# Substitutions in a minibinder against a DUF4168 domain-containing protein

The binder covers two largely helical stretches of a DUF4168 domain-containing protein from Ignavibacteriota. One, at the N-terminus, begins with basic residues and continues as a mostly nonpolar face. The other, nearer the C-terminus, mixes nonpolar, polar and charged side chains.

Target sequence: MKIRTVAMLLSISMFAAAFTVTGYGSSADDAMAVMKEYVETLESIKTVDDANAMKGKLQELGKKLSEMNGTEAEAQKLAEDPEFSELTQKMMNEVGRLMKDSEIGPIVTEAMQSISN

The starting design has 73 residues and three helices: MSEKEKEEKRKKYEKDLDLFLKFLEEFMKKEGFSDEEVEIAIKYLKELASKNPAVQYIFAKLGEHWEKERKKQ

A model of the two together, with the target as the first chain:
Amino acid sequence: MKIRTVAMLLSISMFAAAFTVTGYGSSADDAMAVMKEYVETLESIKTVDDANAMKGKLQELGKKLSEMNGTEAEAQKLAEDPEFSELTQKMMNEVGRLMKDSEIGPIVTEAMQSISN
Amino acid sequence: MSEKEKEEKRKKYEKDLDLFLKFLEEFMKKEGFSDEEVEIAIKYLKELASKNPAVQYIFAKLGEHWEKERKKQ
Repeated sequence: MKIRTVAMLLSISMFAAAFTVTGYGSSADDAMAVMKEYVETLESIKTVDDANAMKGKLQELGKKLSEMNGTEAEAQKLAEDPEFSELTQKMMNEVGRLMKDSEIGPIVTEAMQSISN
Repeated sequence: MSEKEKEEKRKKYEKDLDLFLKFLEEFMKKEGFSDEEVEIAIKYLKELASKNPAVQYIFAKLGEHWEKERKKQ
């Protein structure tokens, strides 16, 4: 699978997968805050130097998202918030922009993939 | 909830999930992804949603919200 396809899949599934396990966990508001910071971090990346500087932060935020779980009720609350759809769209747009750069794209994709670590 | 109401709710979720997947296809094509890349992404996300009702719900709500946004323009 090409790097840009992996990144696009992650941009969509990262937010959705946060609520795949039932339990006492994160609220929809907590998940939204981490998602917002993730998107803002992507928006801050304009150069290769930016990508290298922000890689650690993306990895930290991605780990936070991967450790979040919520109930079905919290997932519904998250999905029904208009800001969630706005953040998801921004995420996809920023990933699309970053993947067009042959130097930035691989760095950001590696940072996004570290969720599996 | 009546059988008719259950069927109408199920049809709406299926419609909204389809809208989400079509939106993604259109977006990926606009961004220059190949037909093969789009097919792989759609298949992967369908499988993910089939395994987790919460993910399916989230994708359907994204489809609903994005369709509403498109109609405002």

All structures and binding outcomes described here come from computation, not measurement. Each round modifies the best design so far and is compared with it.

## Round 1: W66F/E69K

W66F/E69K, in binder helix 3, is predicted to be beneficial and is carried forward. Trp66 hydrogen-bonds to the backbone of target Ser85 and lies against Thr88, Gln89 and Met92, whereas the smaller Phe66 retains only Gln89. Glu69 has no stable partner, but Lys69 forms a salt bridge with target Glu86 and a hydrogen bond to Gln89. Binder His65 also gains a hydrogen bond to Glu86. Better charge pairing may outweigh the lost packing, although neither substitution is tested alone.

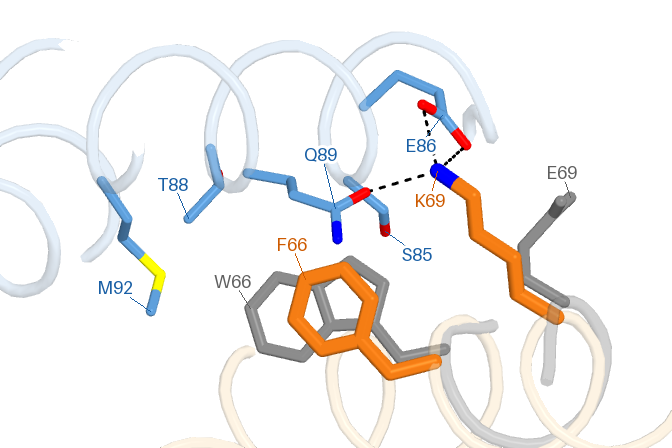
W66F/E69K beside target Ser85, Glu86, Thr88, Gln89 and Met92, with old side chains gray, new ones orange and target residues blue. Each close-up shows one of several predicted models, with close polar atoms joined by dashes; some don't hold up in repeat predictions, and the text doesn't count them.

## Round 2: Y44D

Y44D, in helix 2, is predicted to be neutral and is not retained. Tyrosine and aspartate both rest against target Leu9, which suggests that this contact does not need an aromatic ring.

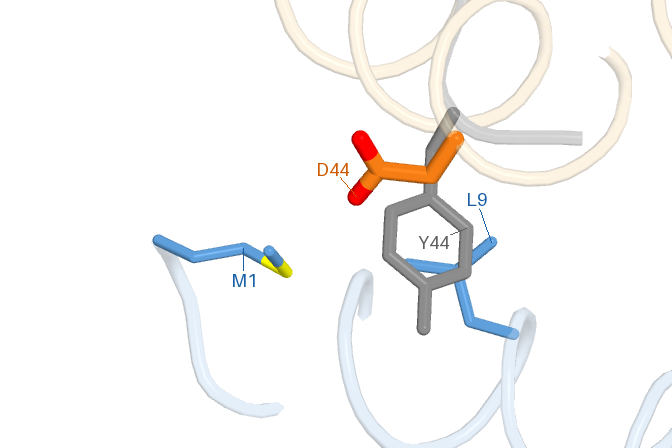
Y44D with target Met1 and Leu9.

## Round 3: E37W

With E37W, predicted binding is far weaker, so Glu37 stays. From helix 2, this glutamate forms a salt bridge with target Arg4, hydrogen-bonds to Thr5 and touches Lys2. The variant cannot be placed reliably on the target, so its contacts are unknown. A bulky, uncharged indole is presumably a poor replacement for a carboxylate beside this basic patch.

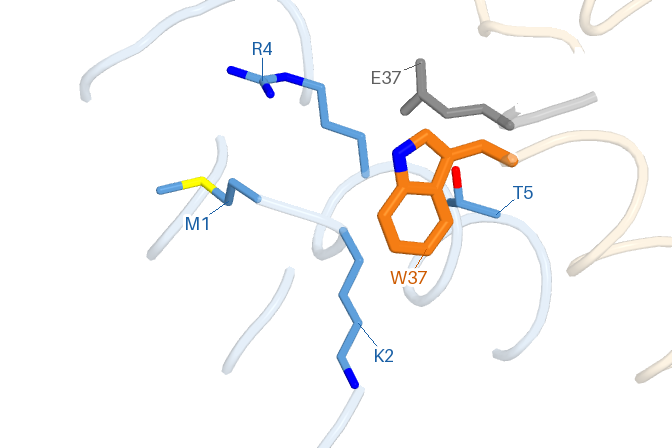
E37W with target Met1, Lys2, Arg4 and Thr5.

## Round 4: F27H/Y57N

F27H/Y57N gives a poorer predicted binder and is discarded. In helix 1, Phe27 spans target Met8, Met92 and Asn93. His27 adds a hydrogen bond to the Met92 backbone but loses Met8. In helix 3, Asn57 hydrogen-bonds to target Gln76, giving up the tyrosine's packing along Gln76, Ala79 and Glu80 and its hydrogen bond to Glu80. The new polar contacts apparently do not repay these losses.

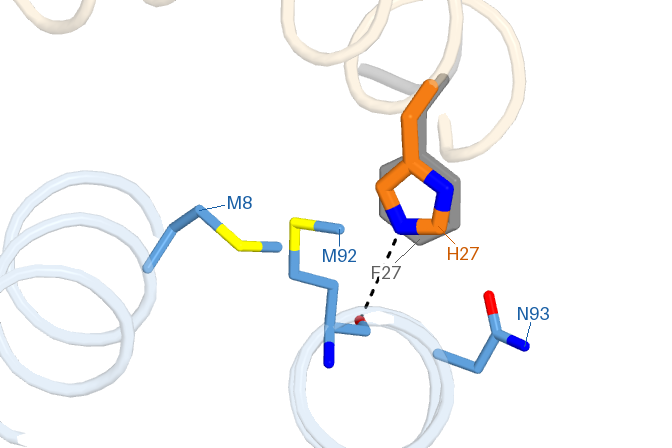
F27H with target Met8, Met92 and Asn93.

## Round 5: I58T

The modelled interface improves with I58T, which is kept. Ile58, in helix 3, sits against target Ala16 and Phe84, and Thr58 holds both while adding Ala79. Binder Leu48 now reaches target Ser13, and binder Val55 reaches Ala16 and Ala17, although binder Met28 leaves target Met8. The smaller branched side chain may let the helices settle closer.

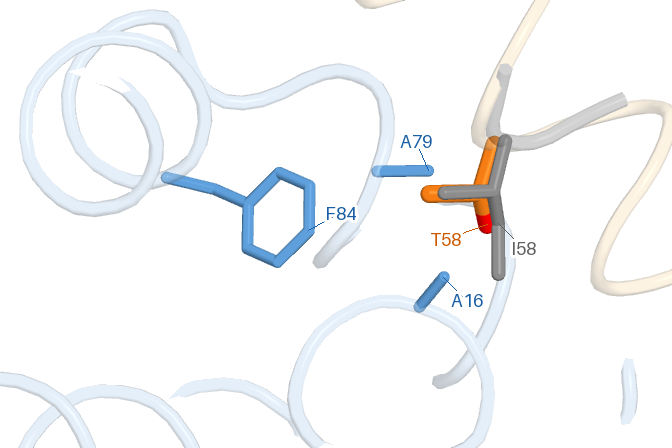
I58T with target Ala16, Ala79 and Phe84.

## Round 6: E8K/E67L

E8K/E67L is predicted to be deleterious and is dropped. Neither position, in helices 1 and 3 respectively, engages the target consistently before or after. Binder Met28 regains target Met8, while binder Leu48 and Val55 lose Ser13 and Ala16. Direct contacts do not explain the outcome.

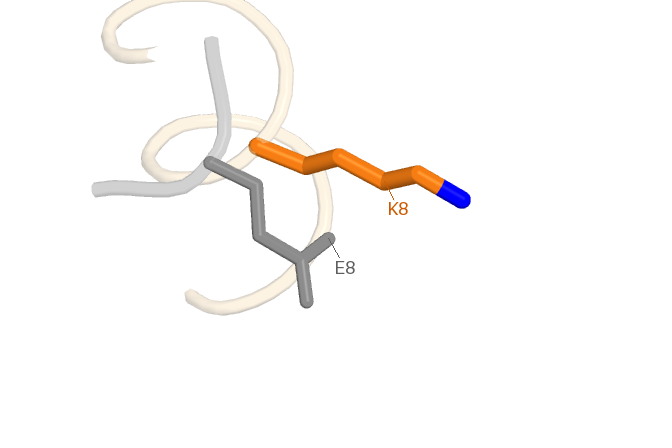
E8K, with no target residue near enough to be drawn.

## Round 7: E37K/K69E

The E37K/K69E variant is predicted to bind far more weakly and is rejected. No dependable model of the complex emerges. Both substitutions reverse a charge in a salt bridge, that of binder Glu37 with target Arg4 and that of binder Lys69 with target Glu86. Repulsion is a likely cause, but the two contributions cannot be separated.

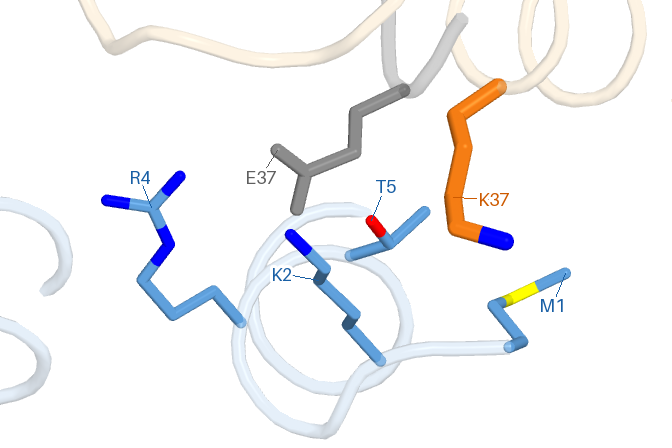
E37K with target Met1, Lys2, Arg4 and Thr5.

## Round 8: M28W/L62N

With M28W/L62N, the modelled interface deteriorates sharply, and neither is kept. Met28, in helix 1, has no persistent contact, whereas Trp28 reaches target Met8 and Ile12. Leu62, in helix 3, covers target Phe84, Ser85 and Thr88, but Asn62 keeps only Ser85, to which it hydrogen-bonds. Among other shifts, binder Phe27 loses target Met8. Crowding by tryptophan, loss of the leucine's nonpolar surface, or both could be responsible.

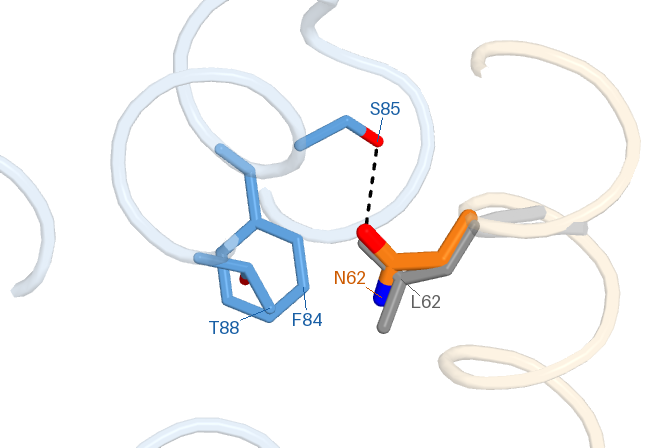
L62N with target Phe84, Ser85 and Thr88.

## Round 9: I40Q/K61R

Predicted binding is weaker with I40Q/K61R, which is set aside. Ile40 only grazes target Met1, and Gln40 is similarly marginal beside Met1 and Thr5. Arg61 lies against target Ala79 and Glu80 just as lysine does. Binder Leu48 and Val55 lose the same contacts as in round 6, but the substituted positions offer no clear explanation.

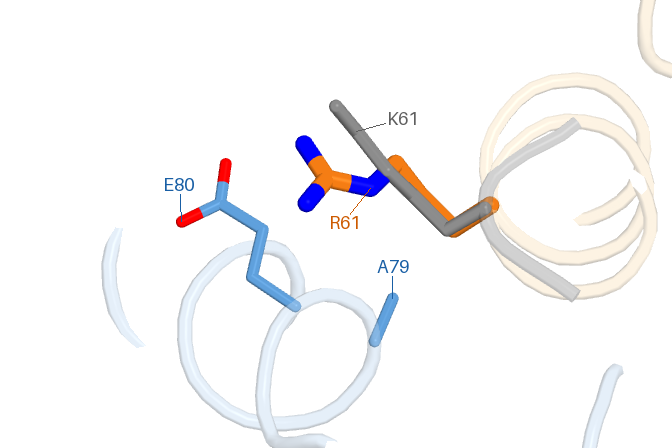
K61R with target Ala79 and Glu80.

## Round 10: F66W/R70K

F66W/R70K is predicted to be deleterious and is not adopted. Phe66 touches target Ser85 and Gln89, while Trp66 recovers its hydrogen bond to the Ser85 backbone and its reach to Thr88 and Met92. Position 70 has no lasting contact with either side chain. Binder Phe23 loses target Met92, and binder Leu48 and Val55 again lose contacts, so the larger ring may gain its own at its neighbours' expense.

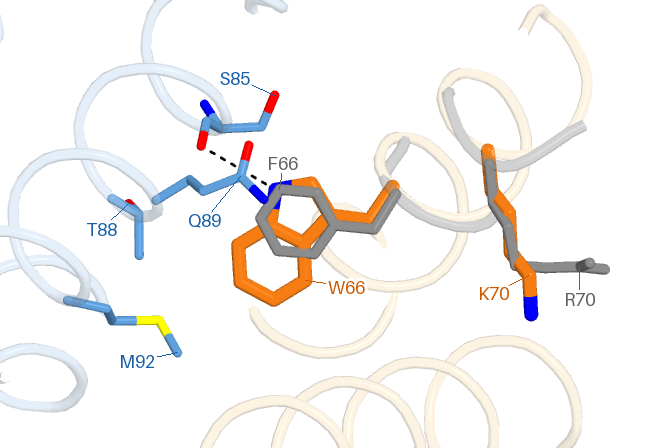
F66W/R70K with target Ser85, Thr88, Gln89 and Met92.

## Round 11: Y13D/S34E

The Y13D/S34E variant is predicted to bind more tightly and becomes the best design so far. In the loop between helices 1 and 2, Ser34 only brushes target Arg4, whereas Glu34 forms a salt bridge with target Lys2. Binder position 13 has no regular partner as either residue. Another acid at the basic patch is a plausible explanation, though an indirect effect of Asp13 remains possible.

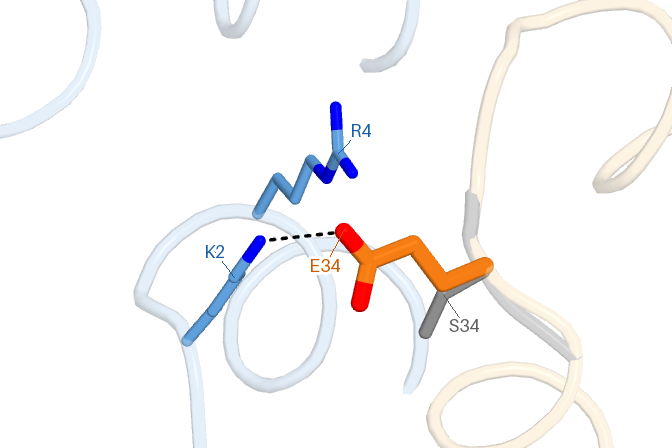
S34E with target Lys2 and Arg4.

## Round 12: F27L/Y57W

F27L/Y57W yields a poorer predicted binder and is dropped. Leu27 holds target Met92 but loses the phenylalanine's contacts with Met8 and Asn93. Trp57 keeps target Gln76 and Ala79 and adds Ala75, but forfeits Glu80 and the hydrogen bond to it. As in round 4, both positions change together, so either could account for the decline.

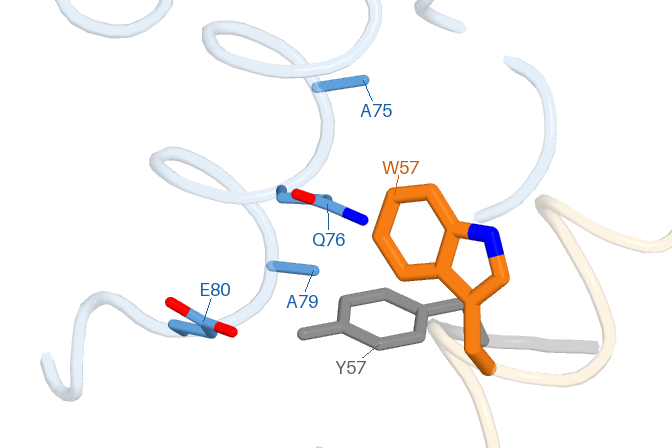
Y57W with target Ala75, Gln76, Ala79 and Glu80.

## Round 13: Y44L/F66N

The modelled interface deteriorates with Y44L/F66N, which is discarded. Leu44 preserves the contact with target Leu9 and adds Met1. Asn66 replaces ring packing against target Ser85 and Gln89 with a hydrogen bond to Gln89. Since position 44 tolerates aspartate, losing Phe66 is the likelier cause, though this is not isolated.

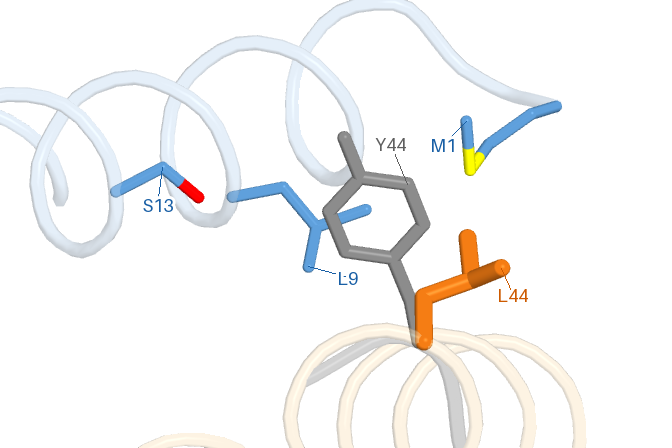
Y44L with target Met1, Leu9 and Ser13.

## Round 14: E31K/L62M

E31K/L62M is predicted to be neutral, leaving the best design so far unchanged. At the end of helix 1, Lys31 trades the glutamate's salt bridge with target Lys100 for a hydrogen bond to Asn93. Met62 loses target Ser85 but, like leucine, covers Phe84 and Thr88. Both exchanges may be tolerable, or their effects may cancel.

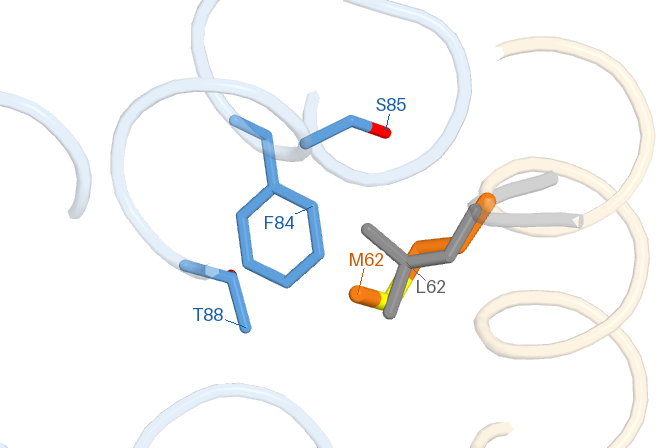
L62M with target Phe84, Ser85 and Thr88.

## Round 15: F23T/L48Q

With F23T/L48Q, predicted binding is weaker, and the pair is rejected. Phe23, in helix 1, lies against target Gln89 and Met92, and Leu48, in helix 2, against target Ser13. Neither polar replacement maintains a contact, and binder His65 loses its hydrogen bond to target Glu86. Lost packing probably underlies the decline.

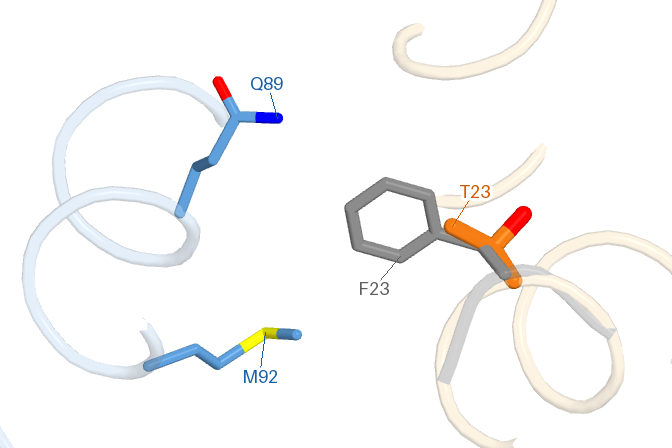
F23T with target Gln89 and Met92.

## Round 16: E31H/F66H

E31H/F66H is predicted to be deleterious and is not kept. His31 rests on target Gly96 instead of pairing with Lys100. His66 only skims target Gln89 and loses Ser85, while the hydrogen bond from binder His65 moves from target Glu86 to the Glu80 backbone. Round 14 loses the same salt bridge without net cost, which points tentatively to position 66.

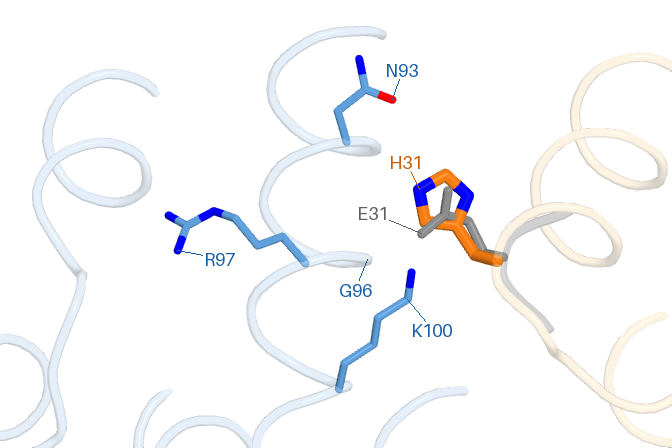
E31H with target Asn93, Gly96, Arg97 and Lys100.

## Round 17: L48I/L62E

The L48I/L62E variant is a poorer predicted binder and is set aside. Ile48 scarcely reaches target Ser13. Glu62 stays against target Phe84 and Thr88 and hydrogen-bonds to Ser85 and Thr88, while binder His65 loses its bond to Glu86. Partly burying a carboxylate beside a phenyl ring may cost more than the new hydrogen bonds return.

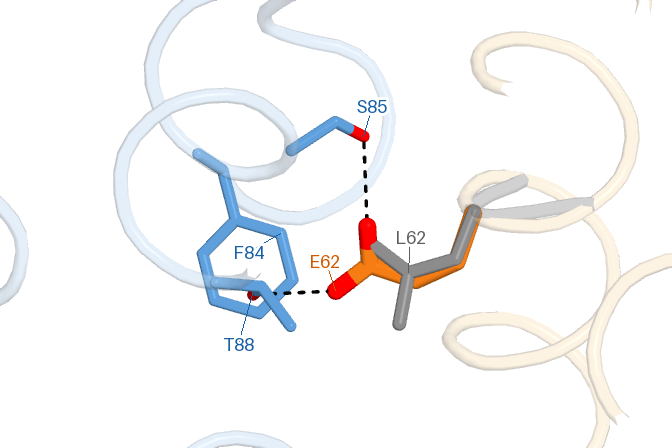
L62E with target Phe84, Ser85 and Thr88.

## Round 18: F23R

With F23R, the design is predicted to bind more weakly, so Phe23 stays. Arginine sustains neither of the ring's contacts with target Gln89 and Met92. Binder His65 and Lys69 also lose their respective hydrogen bonds to target Glu86 and Gln89. This single substitution suggests that the ring both packs on the target and steadies nearby polar contacts.

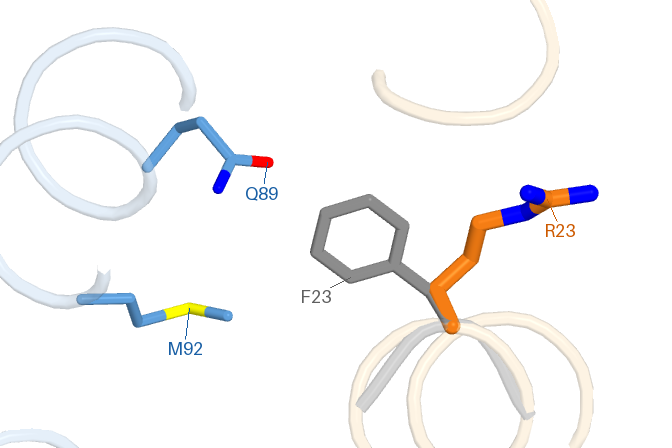
F23R with target Gln89 and Met92.

## Final design: Y13D/S34E/I58T/W66F/E69K

The best design overall combines rounds 1, 5 and 11. It is a far better predicted binder than the starting design, and its interface is modelled with confidence.

Final sequence: MSEKEKEEKRKKDEKDLDLFLKFLEEFMKKEGFEDEEVEIAIKYLKELASKNPAVQYTFAKLGEHFEKKRKKQ

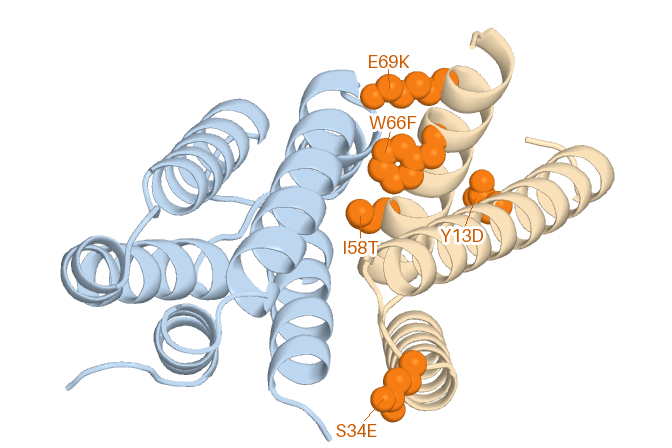
The final complex, with the target pale blue, the binder pale orange and the side chains that differ from the start as orange spheres.

The predictions favor a binder with a nonpolar centre flanked by complementary charges. Binder Phe23 and Phe27 cover target Met92, binder Leu24, Leu45 and Phe59 gather around target Ile12, and leucine or perhaps methionine at position 62 suits target Phe84. In helix 3, the favored design has a small threonine at 58, a tyrosine at 57 that hydrogen-bonds to target Glu80, and phenylalanine at 66 in preference to larger or more polar residues. Acids at binder positions 34 and 37 match target Lys2 and Arg4, and lysine at 69 matches target Glu86. Binder position 44, and possibly 31, is more permissive.

The predictions argue against losing the acid at 37, reversing the charges at 37 and 69 together, and exchanging central packing for polar side chains, even ones that add hydrogen bonds. The preferences at 23, 37 and 58 are supported by single substitutions, while those drawn from pairs are less certain.